Mutations in a minibinder directed at glutaredoxin arsenate reductase

The site on glutaredoxin arsenate reductase from Cyanophyceae posed a mixed chemical problem. Nonpolar side chains lay among acidic and neutral polar ones across helix, loop and strand, so a binder had to cover the hydrophobic surface while leaving polar groups with a partner or with access to water. All structures and binding outcomes described here were predicted by computation, not measured in a laboratory.

Target sequence: MKKVMFVCKRNSCRSQMAEGFAKTLGAGKIAVTSCGLESSRVHPTAIAMMEEVGIDISGQTSDPIENFNADDYDVVISLCGCGVNLPPEWVTQEIFEDWQLEDPDGQSLEVFRTVRGQVKERVENLIAKIS

Starting minibinder, 82 residues: QSRLFRKAKRKFRVFKRDIEYYKRERNSDMIIRVYDYLREQLIKIAKEIEEKGLENAEEEIKEIEEMLEEMEKLYKEALAAQ

The predicted pose of the binder on its target:
Amino acid sequence: MKKVMFVCKRNSCRSQMAEGFAKTLGAGKIAVTSCGLESSRVHPTAIAMMEEVGIDISGQTSDPIENFNADDYDVVISLCGCGVNLPPEWVTQEIFEDWQLEDPDGQSLEVFRTVRGQVKERVENLIAKIS
Amino acid sequence: QSRLFRKAKRKFRVFKRDIEYYKRERNSDMIIRVYDYLREQLIKIAKEIEEKGLENAEEEIKEIEEMLEEMEKLYKEALAAQ
């Protein structure tokens, strides 16, 4: 079973939504977590937007990348274009991608829902590729 | 081939991918950081192969040393292209 790490700057919006989709859509196929370059909180709007599509992420946590060992993961995904700021052990994975999605924080709900849809599509494609 | 040697081959493949990517991105900092990290990883793997004394260890270590030589060559070429 492949282990997947999703990374953002603060692990509050994009990586939390990615974790939620990947746990739901990849259940029984992949093991999933998320982290950030720094810790923060799971953004309340991300919780609300995922609730709209039937996924409860309120129990997820925001965790700093320092809490994790890159050797434990098979797939590393940056959602924020921050791959150039990650420690080299995280970007030198056999499967590393940087999705470079727009930061929905502080923007309209319409933008948030657009980014949510982009995250979902990217997660679906990832699961199909690594499964 | 040993599990450790297959790991070294995967890291060498990743190195070739990443050095080319960061060369095209003109990112000297990542060129240096990726080279330093993956070089140390291959050195660690070679030492572990030697310590375990597994079948074909001498041949596998020699092949890893050849990978390290090629990595240094590609690294210098990538920096020179900046």

In helix 1 of the starting binder, R13 formed a salt bridge with target E94, V14 rested on target T92, and R17 hydrogen-bonded to the backbone of target Q93 and E94. In helix 2, R33 bonded to the backbone of target L86, V34 and L38 lay against target T92, and Y37 covered target P88 and E89. A script chose the mutations, and each candidate was built from the running best and compared with it.

(1) With K11Y+V14A introduced, the predicted affinity of the binder for the target rose. In helix 1, K11 had made no lasting contact, whereas Y11 lay against target T92, which the smaller A14 still reached. Binder R17 and Y21 gained contact with target F96, and binder D18 with target V91, while binder V34 left T92. The ring may have added buried surface while alanine let the helix settle closer, but their effects were not separated. Both mutations were carried forward.

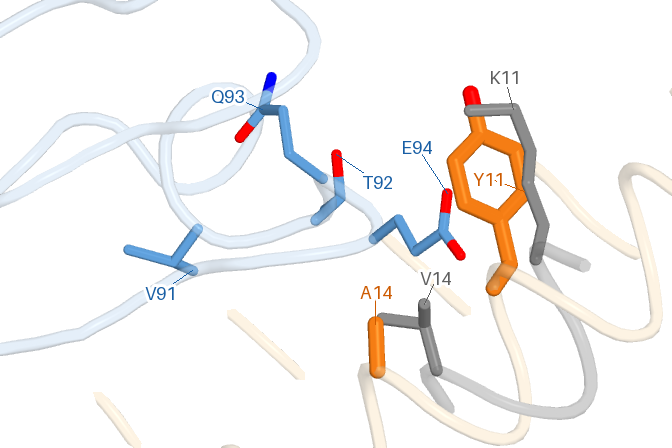
Binder K11Y+V14A near target V91, T92, Q93 and E94, with old side chains in gray, new ones in orange and target residues in blue. Throughout, dashed lines are the polar contacts of just the one model drawn; the discussion ignores those that don't recur across predictions.

(2) Binding was evaluated for Y21I+R26K, which was predicted to hurt it severely. In helix 1, Y21 had lain against target F96 and D98 and hydrogen-bonded to D98, while binder loop residue R26 had no steady partner. The candidate could not be placed reliably on the target. Loss of the tyrosine ring and hydroxyl was the likelier cause, since lysine preserved the charge at position 26.

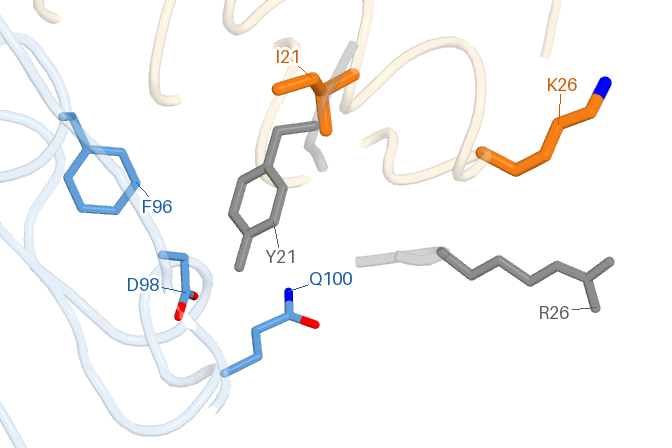
Binder Y21I+R26K with target F96, D98 and Q100.

(3) Carrying Y21I+D29E, the binder was greatly impaired in modelled binding relative to the running best. D29, in helix 2, had made no persistent contact, and glutamate only lengthened it by a methylene group. Again no dependable bound arrangement emerged. Suspicion fell on the shared Y21I, as isoleucine offered neither an aromatic face to target F96 nor a hydrogen bond donor to target D98.

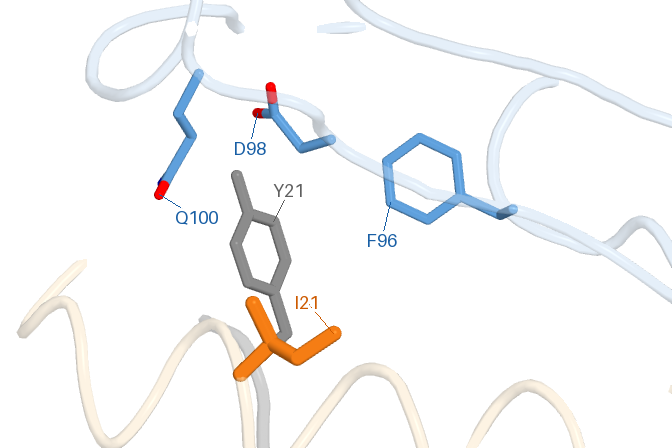
Binder Y21I, laid onto the earlier design's pose, beside target F96, D98 and Q100.

(4) Against the target, the Y11Q+N27E variant was predicted to perform worse than the running best. Binder Q11 lost the contact with target T92, and loop position 27 traded a hydrogen bond to target N85 for contact with V84. Binder Y22, M30 and V34 gained contacts with target G83, V84 and T92, respectively. However, binder D18 and Y21 no longer rested on target V91 and D98, and binder E25 lost its bond to target Q100. The losses along helix 1 apparently outweighed the gains.

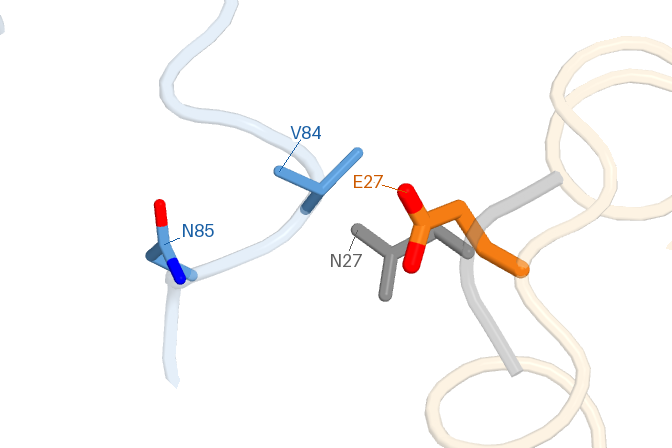
Binder N27E beside target V84 and N85.

(5) With Y21I+V34I introduced, computed affinity fell sharply. V34, in helix 2, had only grazed target P88 and V91, and isoleucine added a little nonpolar bulk there. The model gave no trustworthy complex in which to examine it. Y21I had now fared badly with three different partners, strengthening the inference that the tyrosine mattered.

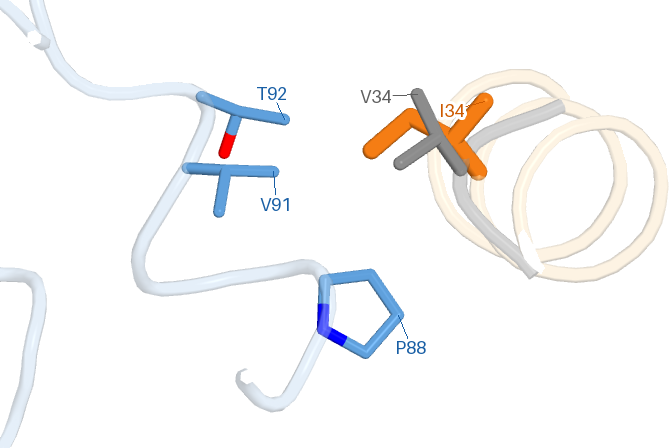
Binder V34I near target P88, V91 and T92.

(6) Binding was modelled for R17M+N27F, which hurt it greatly. In helix 1, R17 had hydrogen-bonded to the backbone of target V91, Q93 and E94 and leaned on F96, while binder N27 had bonded to target N85. No reliable placement was found. Arginine can donate to several backbone carbonyls at once and methionine to none, which plausibly explained much of the loss, although phenylalanine also removed a polar group.

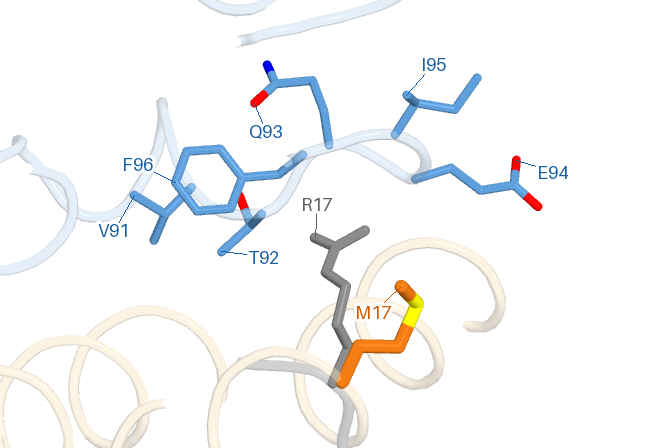
Binder R17M beside the target segment from V91 to F96.

(7) Carrying Y11K+Y37K, the binder was severely impaired in predicted binding compared with the running best. Binder Y11 had contacted target T92, and Y37 in helix 2 had spanned target P88, E89 and T92. With flexible, charged lysines replacing both rings, the binding mode became uncertain. The starting design had formed an interface with K11, which pointed toward Y37K without isolating it.

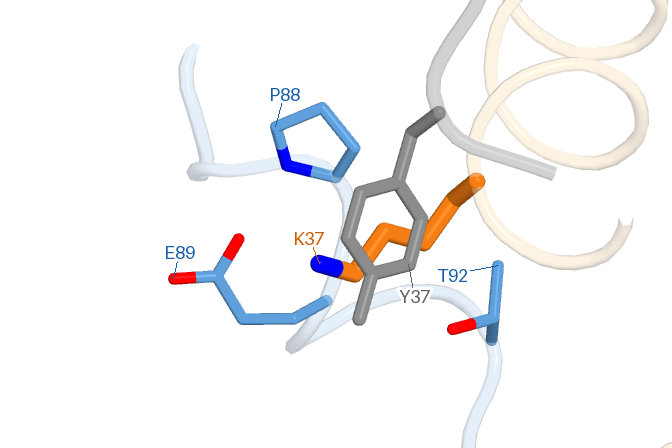
Binder Y37K with target P88, E89 and T92.

(8) Against the target, the D29E+V34I variant performed far better than the running best in the prediction. In helix 2, E29 now brushed target N85, I34 touched target P88 and V91 only lightly, as valine had, and in helix 1 Y22 lost contact with V91. These contacts did not explain so large a gain. Both mutations were carried forward, and their success together suggested that Y21I had driven the losses in candidates 3 and 5.

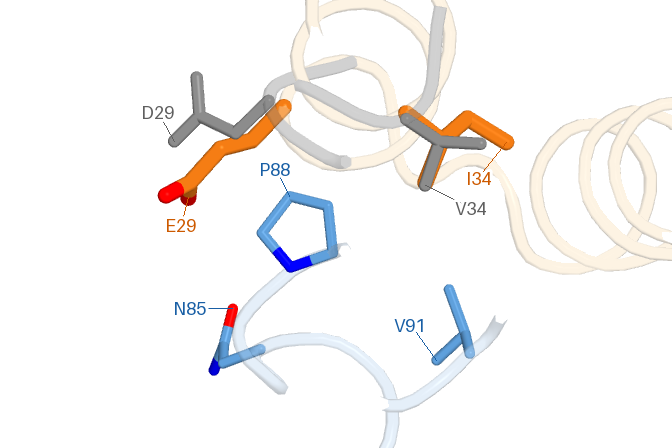
Binder D29E+V34I near target N85, P88 and V91.

(9) With Y11F+E25F introduced, the expected affinity for the target fell. Lacking the hydroxyl, binder F11 kept only marginal contact with target T92. Further along helix 1, F25 lay against target C82, whereas E25 had hydrogen-bonded to target Q100. Binder Y21 also lost its bond to Q100. The new nonpolar contact seemingly failed to repay these losses.

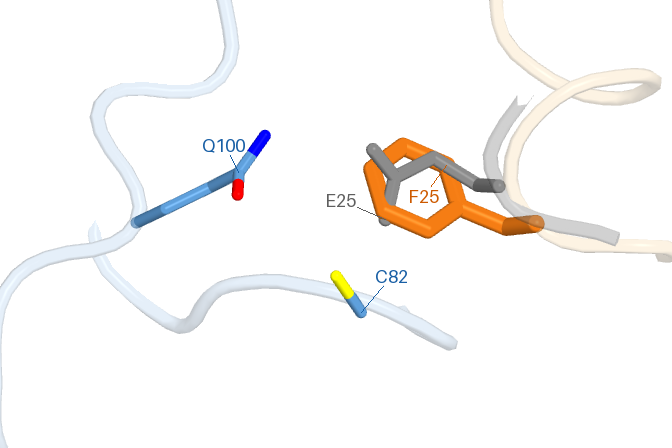
Binder E25F with target C82 and Q100.

(10) Binding was computed for Y21V+Y22A, which weakened it drastically. Binder Y21 had contacted target F96 and D98 and hydrogen-bonded to D98 and Q100, and its neighbour Y22 had covered target V84. The candidate had no well-defined position on the target. Valine and alanine were probably too short to reach these surfaces, and neither could replace the hydrogen bonds.

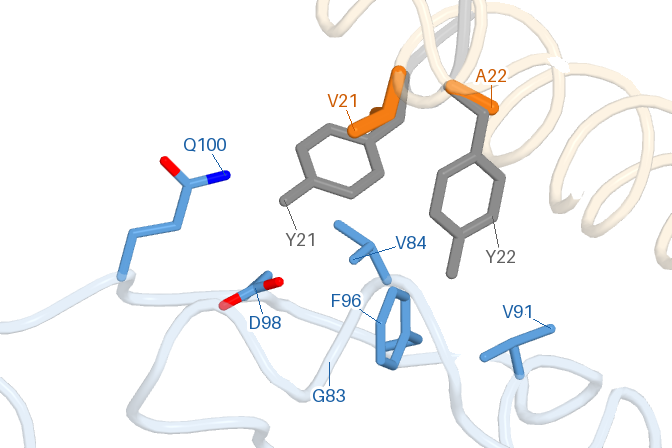
Binder Y21V+Y22A, laid onto the earlier design's pose, near target V84, F96, D98 and Q100.

(11) Carrying R17L+D18Y, the binder was predicted to bind far less well than the running best. In helix 1, R17 had held the target backbone at V91, Q93 and E94, and D18 had sat against target V91. No credible complex resulted. Leucine, like methionine earlier, could not supply arginine's hydrogen bonds, and the bulky Y18 may also have crowded the interface.

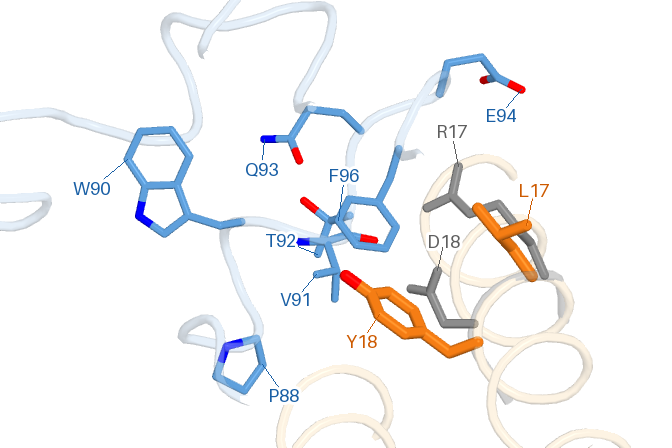
Binder R17L+D18Y, laid onto the earlier design's pose, near target V91, Q93, E94 and F96.

(12) Against the target, the Y11N+E25N variant performed far worse than the running best in the model. Binder Y11 had rested on target T92 and binder E25 had bonded to target Q100, but the new contacts could not be established. Asparagine can form hydrogen bonds, yet it may have lacked the reach at either position. Every replacement of Y11 had accompanied a decline, though always alongside a second mutation.

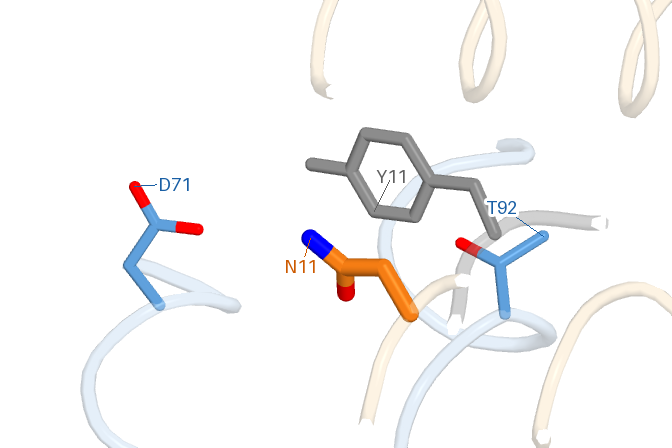
Binder Y11N with target D71 and T92.

(13) With R10E+E29Y introduced, predicted affinity dropped steeply. In helix 1, R10 had hydrogen-bonded to the backbone of target T92, whereas E10 found no stable partner. Binder Y29 skimmed target N85 much as glutamate had. The salt bridge from binder R13 to target E94 disappeared, as did the bond from binder Y21 to target Q100. Reversing a charge near this acidic surface was the more plausible cause, since it removed a donor and could add repulsion.

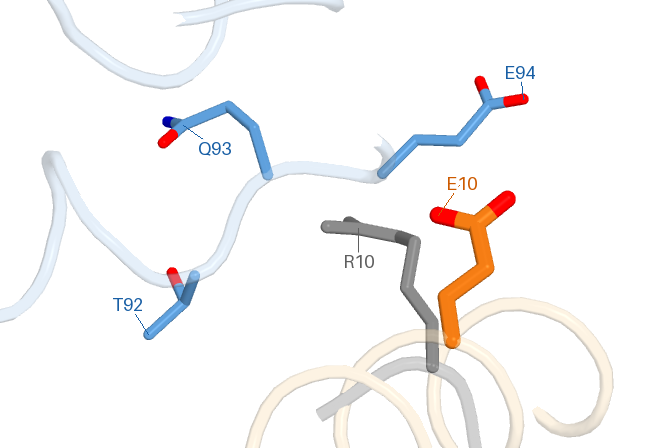
Binder R10E near target T92, Q93 and E94.

(14) Binding was evaluated for M30S+L38S, which hurt it badly in the calculation. In helix 2, M30 had lain against target N85 and L38 against target T92. With serine at both positions, the binder could not be located with confidence. Small polar side chains would bury less surface and might also destabilize the helix, but neither mutation was tested alone.

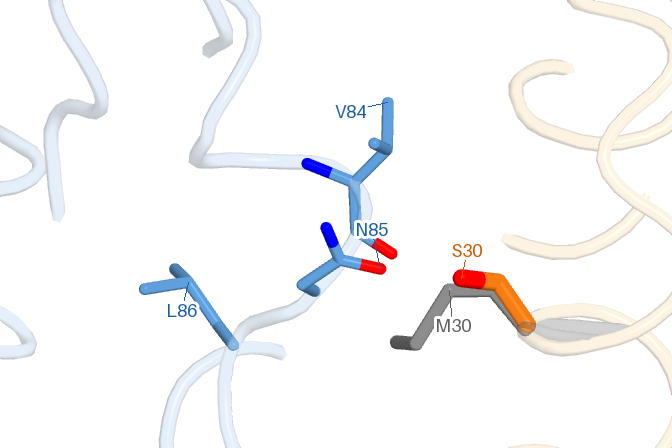
Binder M30S, laid onto the earlier design's pose, beside target V84, N85 and L86.

(15) Carrying D18S+I34R, the binder was strongly impaired in computed binding relative to the running best. Binder D18 had contacted target V91, and binder I34 had sat at the edge of target P88 and V91. The prediction yielded no convincing bound structure. A long, charged arginine probably suited this nonpolar patch poorly, and the shorter serine may have given up the V91 contact.

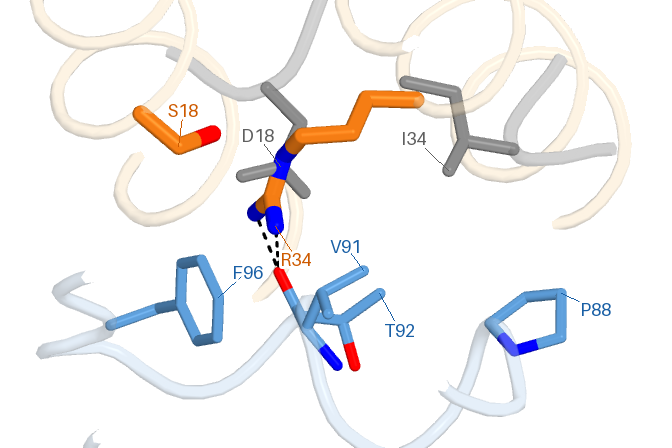
Binder D18S+I34R with target P88, V91, T92 and F96.

(16) Against the target, the Y21N+Y22M variant was expected to perform far worse than the running best. Binder Y21 had engaged target F96, D98 and Q100, and binder Y22 target V84. Without these rings, the geometry of the complex was unresolved. Polar asparagine did not rescue position 21 any more than nonpolar isoleucine or valine had, suggesting a need for tyrosine's combination of length, ring and hydroxyl, although Y22M may have contributed.

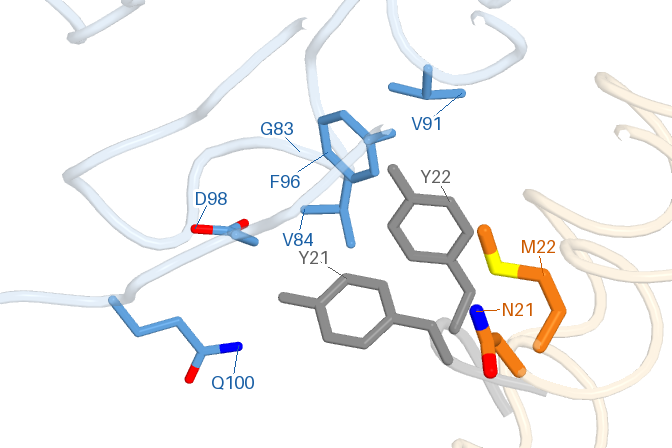
Binder Y21N+Y22M near target V84, F96, D98 and Q100.

The best design overall was candidate 8, which carried K11Y+V14A+D29E+V34I. It was predicted to bind far better than the starting design, and its interface was modelled with confidence.

Final sequence: QSRLFRKAKRYFRAFKRDIEYYKRERNSEMIIRIYDYLREQLIKIAKEIEEKGLENAEEEIKEIEEMLEEMEKLYKEALAAQ

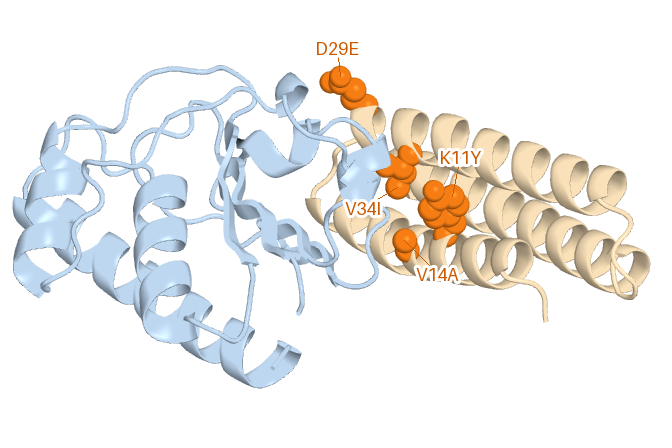
The whole final complex, with the target in pale blue, the binder in pale orange and the side chains of K11Y+V14A+D29E+V34I as orange spheres.

The predictions favored a binder that surrounded target T92 and reached the neighbouring strand with both aromatic surface and hydrogen bond donors. In helix 1, this meant arginine at 17 for the backbone of target V91, Q93 and E94, and tyrosine at 21 for target F96, D98 and Q100. Supporting these were arginines at 10 and 13 facing target T92 and E94, tyrosine at 11 with a small residue at 14 against T92, tyrosine at 22 on target V84, and glutamate at 25 for Q100. In helix 2, they favored tyrosine at 37 across target P88, E89 and T92, nonpolar side chains at 30 and 38, and glutamate at 29 together with isoleucine at 34.

Because mutations came in pairs, these assignments remained inferences. The predictions argued against replacing the interface tyrosines, exchanging binder R17 for a nonpolar residue, making position 10 acidic, shrinking positions 30 and 38 to serine, or placing a positive charge at 34 or 37 beside target P88.